The target was the toxin component of a toxin-antitoxin system from Actinomycetaceae.

Target sequence: MRFEFTDSADKHGIPHADAEYAVMHHVDYEILHPRRPGEQSFMFVGLPHALARRYLEVGVAVDGRGRRIVFHAMEVTDLYRHLLPPTDQ

Starting nanobody, numbered sequentially along the chain: EVQLVESGGGVVQPGGSLRLSCAASGFTISDHIMSWVRQAPGKGPEWVSWIMAGTGLAFYADSVKGRFTISRDNSKNTLYLQMNSLRPEDTALYYCATDGGGGGGIDSSSQGTLVTVSS

Co-folded model of the target and the binder:
């Protein structure tokens, strides 16, 4: 699997394929405070598929073994709207 | 047939540089997350770097950030790892790997090339 998903990533009902697409084709991202020592965490913003009009925010942690773990996925909120292209903010 | 063939390993002094190559066949590397992984003698695998499909945005383990650079040349279907300021703790078998590409993707890795950093 390209990505692993936590239970918290499923909380807002985003299909795993949509979250993966949003990360793989993200328009921007922000580095987050690490969840654990030795991890790197990111918030990616991107569309769930090529023809979509609503952006997702998708939180991904990369652990020391290089596993990519989606811990958060939902429609973009005001907290991350600044990462969208200016015309879509 | 999917194949990944790496090269560029060898013996180098501390502070030296090496460039590893990983030639891919049977798939297009820009469609996948590509990774470098290393395994030191007697240790488990350690993620080094990965490069995003499409955009080519690169990510690094903290232990190599600022010293190593992952890149790809899509015209040659080849992944690279430029390793600078090498340290004895970088000694390992280095191999490239591709992701599983969703539900039906490619999940392969190369055999590995030995990098030895020693006086």
């Amino acid at each position: 699997m390209r990505f692993e998903f936590t239970d918290s990533a499923d909380k807002h009902g985003i299909p795993h394929a949509d979250a993966e697409y949003a990360v793989m084709h993200h328009v921007d991202y922000e580095i987050l405070h690490p969840r654990r020592p030795g991890e790197q965490s990111f918030m990616f913003v991107g569309l769930p598929h090529a023809l979509a009009r609503r952006y997702l925010e998708v939180g991904v942690a990369v652990d020391g073994r290089g596993r990519r773990i989606v811990f958060h996925a939902m429609e973009v909120t005001d907290l991350y709207r600044h990462l969208l292209p200016p015309t879509d903010q | 047939e999917v194949q990944l063939v790496e090269s560029g390993g060898g013996v180098v002094q501390p502070g030296g540089s090496l460039r590893l190559s990983c030639a891919a066949s049977g798939f297009t590397i820009s469609d996948h997350i590509m990774s470098w992984v290393r395994q030191a003698p007697g240790k488990g695998p350690e993620w080094v770097s990965w490069i995003m499909a499409g955009t080519g945005l690169a990510f690094y383990a903290d232990s190599v950030k600022g010293r190593f650079t992952i890149s790809r040349d899509n015209s040659k279907n080849t992944l690279y790892l430029q390793m600078n300021s090498l340290r004895p703790e970088d000694t390992a078998l280095y191999y490239c790997a591709t992701d599983g590409g969703g539900g039906g993707g490619i999940d392969s890795s190369s055999q590995g090339t030995l990098v030895t950093v020693s006086s």

All structures and binding effects were computed, and none was tested experimentally.

## Step 1: M52I

M52I scored about level with the starting design, which remained the parent, the best design so far. The binder's M52 had rested against target V23, H26 and F44, whereas the shorter, branched isoleucine lay against target M24. One set of largely nonpolar contacts appeared to compensate for the other.

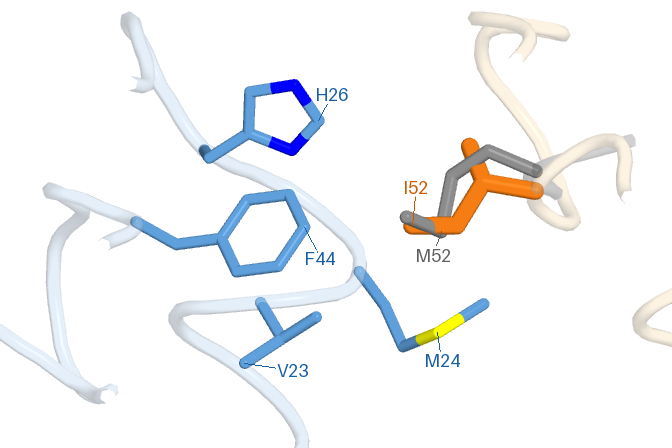
M52I, with the old side chain in gray, the new one in orange and target V23, M24, H26 and F44 in blue. In every panel, a dashed line is a polar contact in that particular model; the text counts only contacts that most of the models share.

## Step 2: M52Y+T55S

M52Y+T55S was predicted to weaken binding greatly and was dropped. In the parent, M52 met target V23, H26 and F44, and T55 grazed target H26. The variant could not be placed reliably. A rigid, bulky tyrosine may have fitted poorly where flexible methionine had been, but its effect was inseparable from the loss of the threonine methyl group.

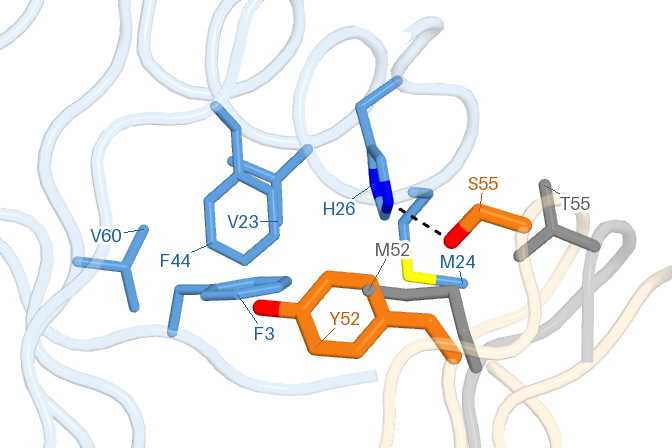
M52Y+T55S, shown with target F3, V23, M24, H26, F44 and V60.

## Step 3: W50S+L57H

W50S+L57H came out far behind the parent and was discarded. The binder's W50 had lain against target V62 and R68, and its L57 against target Y29. No dependable binding mode emerged for the variant. Serine removed a broad aromatic surface and histidine made a nonpolar position more polar, so either could have undermined the packing.

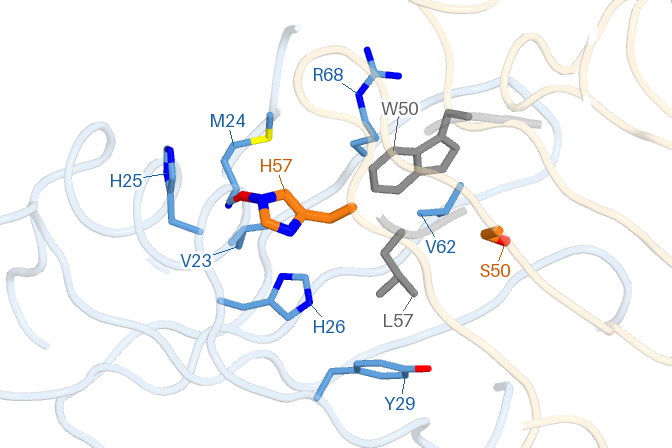
W50S+L57H, shown with target residues including H26, Y29, V62 and R68.

## Step 4: M52V

M52V scored below the parent and was not kept. Its placement on the target was uncertain. Valine is one carbon smaller than the isoleucine tolerated in step 1, and may have been too short either to preserve methionine's contacts with target V23, H26 and F44 or to replace them adequately.

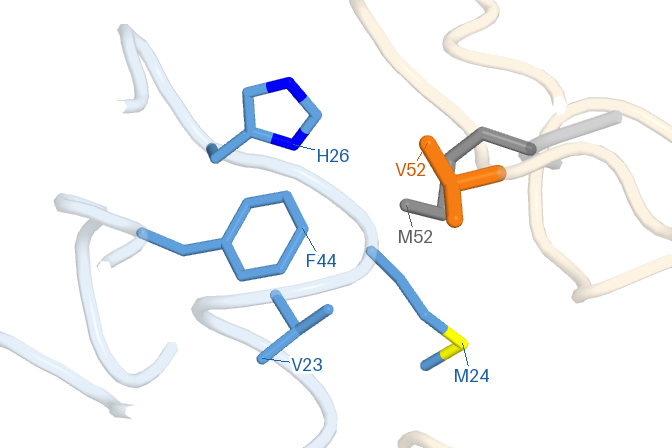
M52V, shown with target V23, M24, H26 and F44.

## Step 5: S35G+G101L

S35G+G101L was predicted to weaken binding, and the parent stood. The binder's S35 had made no consistent target contact, and its G101 had only brushed target R2. The variant's modeled complex was too uncertain to explain the loss. Adding one glycine and removing another could have changed the backbone conformations available to the nanobody.

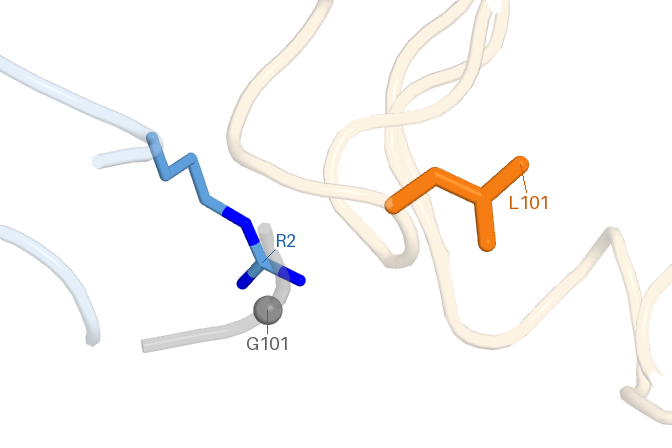
G101L and target R2, with the variant laid onto the parent's pose.

## Step 6: M52L+F59Y

M52L+F59Y fell far behind in the prediction and was rejected. The parent's M52 had contacted target V23, H26 and F44, and its F59 had met target F42. Although both substitutions were conservative, the variant had no well-defined position on the target. Leucine's branching or tyrosine's added hydroxyl may have suited these largely nonpolar surfaces poorly.

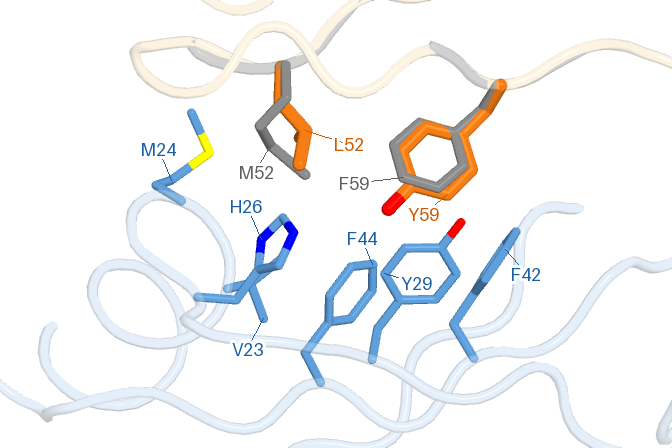
M52L+F59Y laid onto the parent's pose, with target V23, M24, H26, Y29, F42 and F44.

## Step 7: I33Y+W50Y

I33Y+W50Y scored below the parent and was set aside. The binder's I33 had sat among target F3, M24 and R68, while its W50 met target V62 and the same arginine. The new contacts could not be established. Tyrosine may have been too large at position 33, too small to replace tryptophan at position 50, or both.

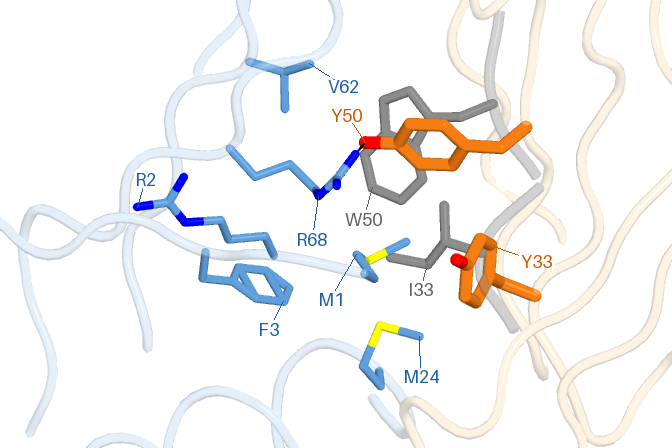
I33Y+W50Y, shown with target M1, R2, F3, M24, V62 and R68.

## Step 8: H32Y+F59I

H32Y+F59I was predicted to strengthen binding greatly and became the new parent. The binder's I59 kept phenylalanine's contact with target F42 and added target V62. Position 32 stayed peripheral, exchanging a glancing contact with target R2 for one with M24.

Elsewhere, binder W47 reached target G64, and binder W50 settled against target G66 and hydrogen-bonded to its backbone. The smaller side chain at position 59 may have let these tryptophans seat more closely, although neither substitution was tested alone.

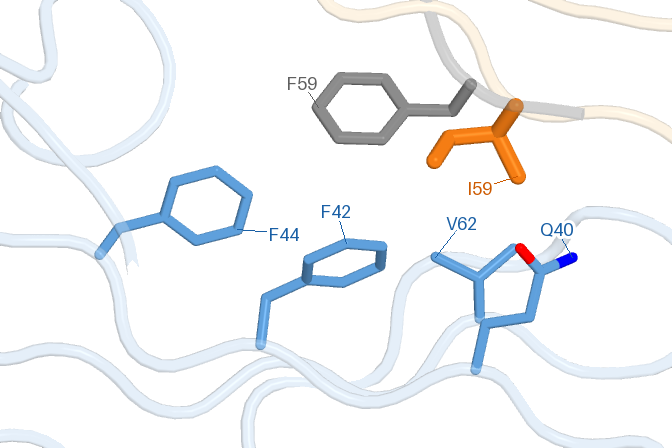
F59I, shown with target Q40, F42, F44 and V62.

## Step 9: D107N

D107N came out behind the new parent and was not retained. The binder's D107 had formed a salt bridge with target R2, whereas asparagine made no lasting target contact. Binder A53 also lost its contact with target M24. Because asparagine is similar in size to aspartate but neutral, the missing negative charge was the likeliest cause.

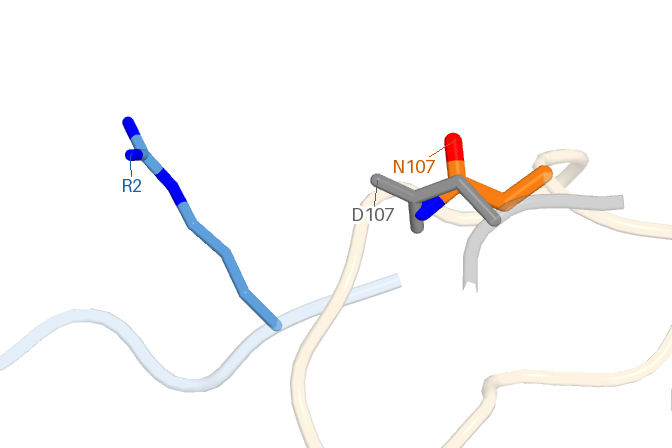
D107N, shown with target R2.

## Step 10: M52L+I59Q

M52L+I59Q scored far below the parent and was dropped. The parent's M52 had met target V23 and F44, and its I59 target F42 and V62; the variant could not be positioned with confidence. Glutamine's polar amide was plausibly a poor match for the hydrophobic patch facing position 59. Leucine at position 52, also present in step 6, could have contributed as well.

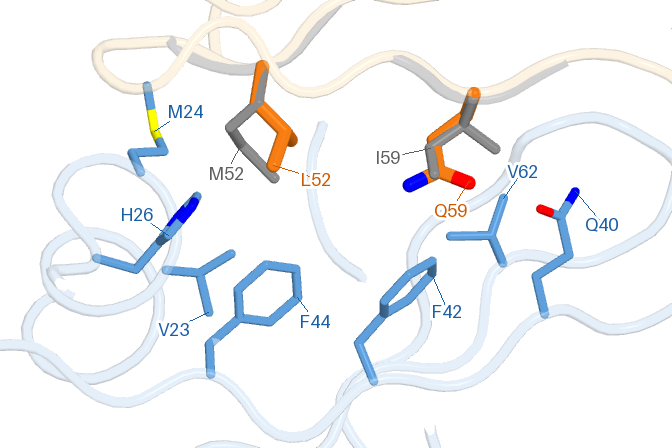
M52L+I59Q laid onto the parent's pose, with target residues including V23, F42, F44 and V62.

## Step 11: D99R+I106V

D99R+I106V was predicted to weaken binding sharply and was discarded. The binder's D99 had held target R68 through a salt bridge and a backbone hydrogen bond. In the variant, the nanobody sat differently, with its R99 against target V27. Position 106 had no persistent target contact before or after. Reversing the charge beside target R68 offered a likely explanation, though an indirect effect of I106V could not be excluded.

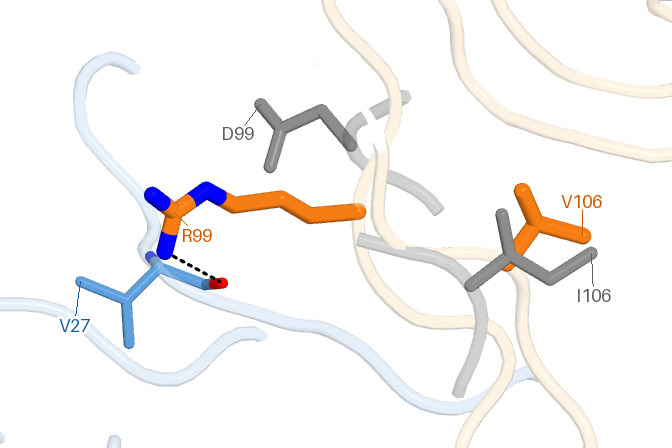
D99R+I106V and target V27, with the parent laid onto the new pose.

## Step 12: A53V

A53V left predicted binding essentially unchanged and was not carried forward. Both alanine and valine lay against target M24. The position evidently had room for two more methyl groups, but they reached no new partner.

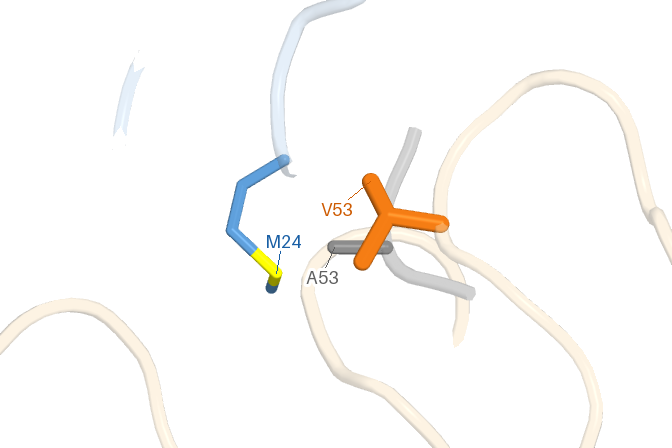
A53V, shown with target M24.

## Step 13: I33P+T55A

I33P+T55A scored below the parent and was rejected. Of the target residues that binder I33 had contacted, F3, M24 and R68, proline kept only M24. Alanine, lacking a hydroxyl, lost both the hydrogen bond and the packing between binder T55 and target H26.

The surrounding contacts shifted too. Binder W50 lost target G66, including the hydrogen bond, and binder M52 exchanged target V23 for H26. Binder W47 gained target M1, and binder D62 formed a backbone hydrogen bond with target G64. These gains apparently failed to offset the losses, which could not be assigned to one substitution.

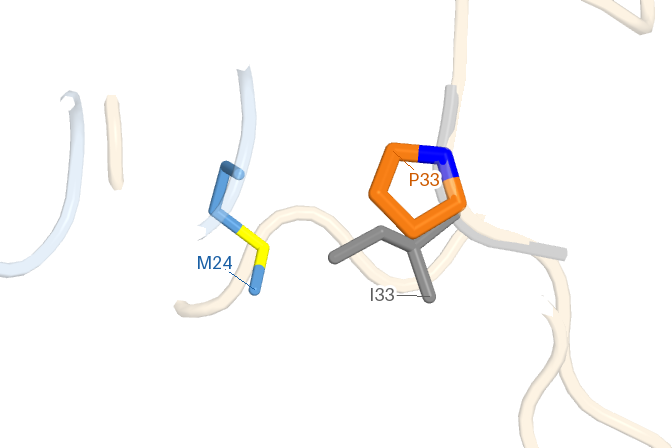
I33P and target M24, with the parent laid onto the new pose.

## Step 14: I59F+I106V

I59F+I106V came out far behind in the prediction, leaving the parent in place. Phenylalanine contacted target F42 and V62 as isoleucine had, and binder position 106 again made no steady contact. However, binder W50 lost its hydrogen bond to the backbone of target G66. This fitted the idea that a ring at position 59 hindered the seating of W50, but I106V, shared with step 11, might also have been costly.

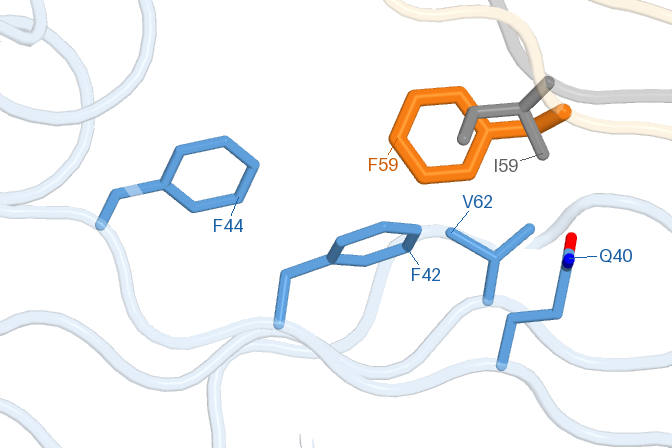
I59F, shown with target Q40, F42, F44 and V62.

## Step 15: Y32A+M52I

Y32A+M52I scored above the parent and replaced it. Alanine, like tyrosine, only skimmed target M24, while binder position 52 moved from target V23 and F44 to M24. Two hydrogen bonds appeared nearby: one between the backbones of binder G54 and target M24, and a backbone hydrogen bond linking binder T55 with target H26.

The loop carrying these binder residues seemed to fit the target better. Since M52I alone had been neutral in step 1, the gain may have come from Y32A, from the pair, or from their combination with the inherited I59.

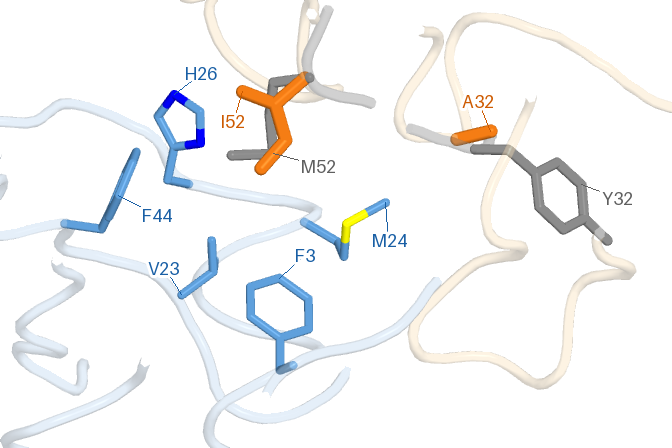
Y32A+M52I, shown with target F3, V23, M24, H26 and F44.

## Step 16: G54R

G54R was predicted to strengthen binding and was adopted as the parent. Glycine's backbone hydrogen bond with target M24 gave way to an arginine that lay against target H25 and hydrogen-bonded to it. A long side chain with a polar tip plausibly suited histidine, which offers both a flat surface and hydrogen-bonding atoms.

Binder D31 also gained a backbone hydrogen bond with target R2, and binder L57 exchanged target F42 for H26. The variant came out ahead even though binder A53 lost target M24 and binder T55 lost its backbone hydrogen bond with target H26.

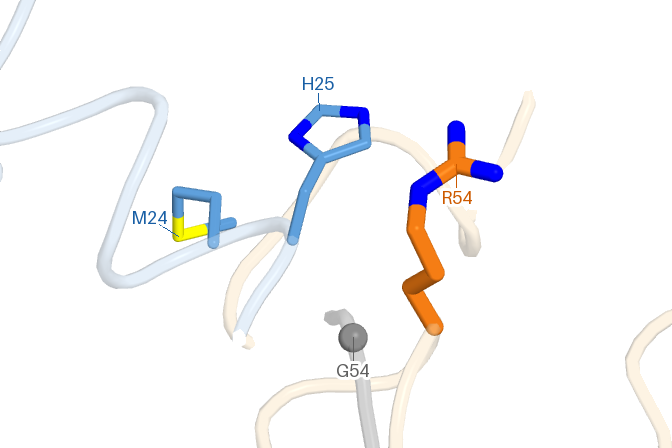
G54R and target M24 and H25, with the parent laid onto the new pose.

## Step 17: A32Y+I59F

A32Y+I59F came out behind the parent and was not kept. Phenylalanine met target V62 as well as F42, which isoleucine already contacted. Tyrosine grazed only target M24, where alanine had also brushed R2. Binder D31 and I33 both lost their contacts with target R2, while binder I52, D99 and G102 gained contacts with target H26, M1 and E20, respectively. The weaker hold on target R2 may have outweighed these additions, though the two substitutions were not separated.

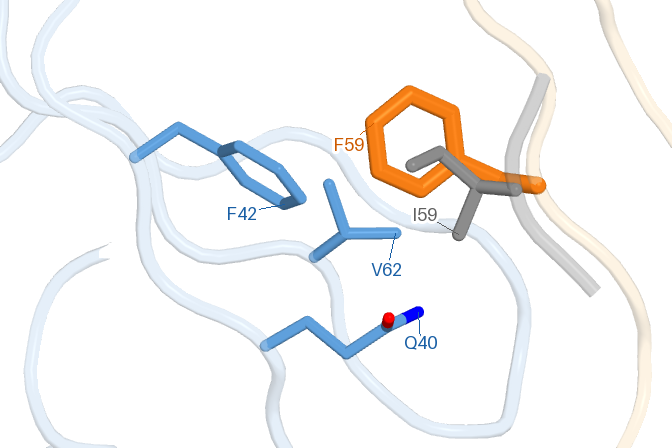
I59F, shown with target Q40, F42 and V62.

## The resulting design and the target's preferences

The best design came from step 16 and scored far above the start. It carried H32A+M52I+G54R+F59I, accumulated in steps 8, 15 and 16, and its interface was predicted with confidence.

Final sequence: EVQLVESGGGVVQPGGSLRLSCAASGFTISDAIMSWVRQAPGKGPEWVSWIIARTGLAIYADSVKGRFTISRDNSKNTLYLQMNSLRPEDTALYYCATDGGGGGGIDSSSQGTLVTVSS

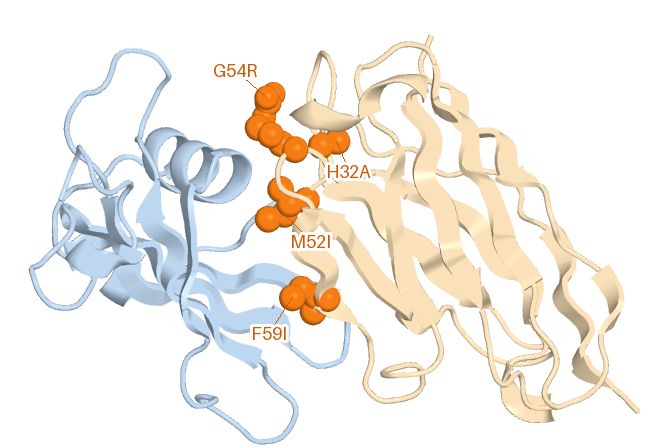
The whole final complex, with the target in pale blue, the binder in pale orange and the side chains changed by H32A+M52I+G54R+F59I as orange spheres.

The predictions favored a hydrophobic center made of tryptophans and branched aliphatic side chains. Binder W47 lay along target G64, R65 and G66, and binder W50 covered target V62, G66 and R68 while hydrogen-bonding to the G66 backbone. Binder I33 met target R2, F3, M24 and R68, and binder L57 met target H26, Y29 and F44. Isoleucines at binder positions 52 and 59 faced target M24 and F42, respectively. Designs with I59 came out ahead of those with F59 in each direct comparison, although a second substitution always accompanied the exchange.

Around this center, the predictions favored polar partners for the target's histidines and arginines. Binder R54 and T55 hydrogen-bonded to target H25 and H26, respectively, binder D99 formed a salt bridge with target R68, and binder D31 and G100 made backbone hydrogen bonds with target R2. Aspartate was preferred to asparagine at binder position 107, although its salt bridge was not among the final contacts. Alanine sufficed at binder positions 32 and 53.

The clearest changes to avoid were valine at binder position 52 and loss of the charge at 107, each predicted to weaken binding on its own. With the caution due to paired substitutions, the predictions also disfavored shrinking the binder's W50, reversing the charge of D99, replacing T55, and placing tyrosine or proline at 33, leucine or tyrosine at 52, or an aromatic or polar side chain at 59.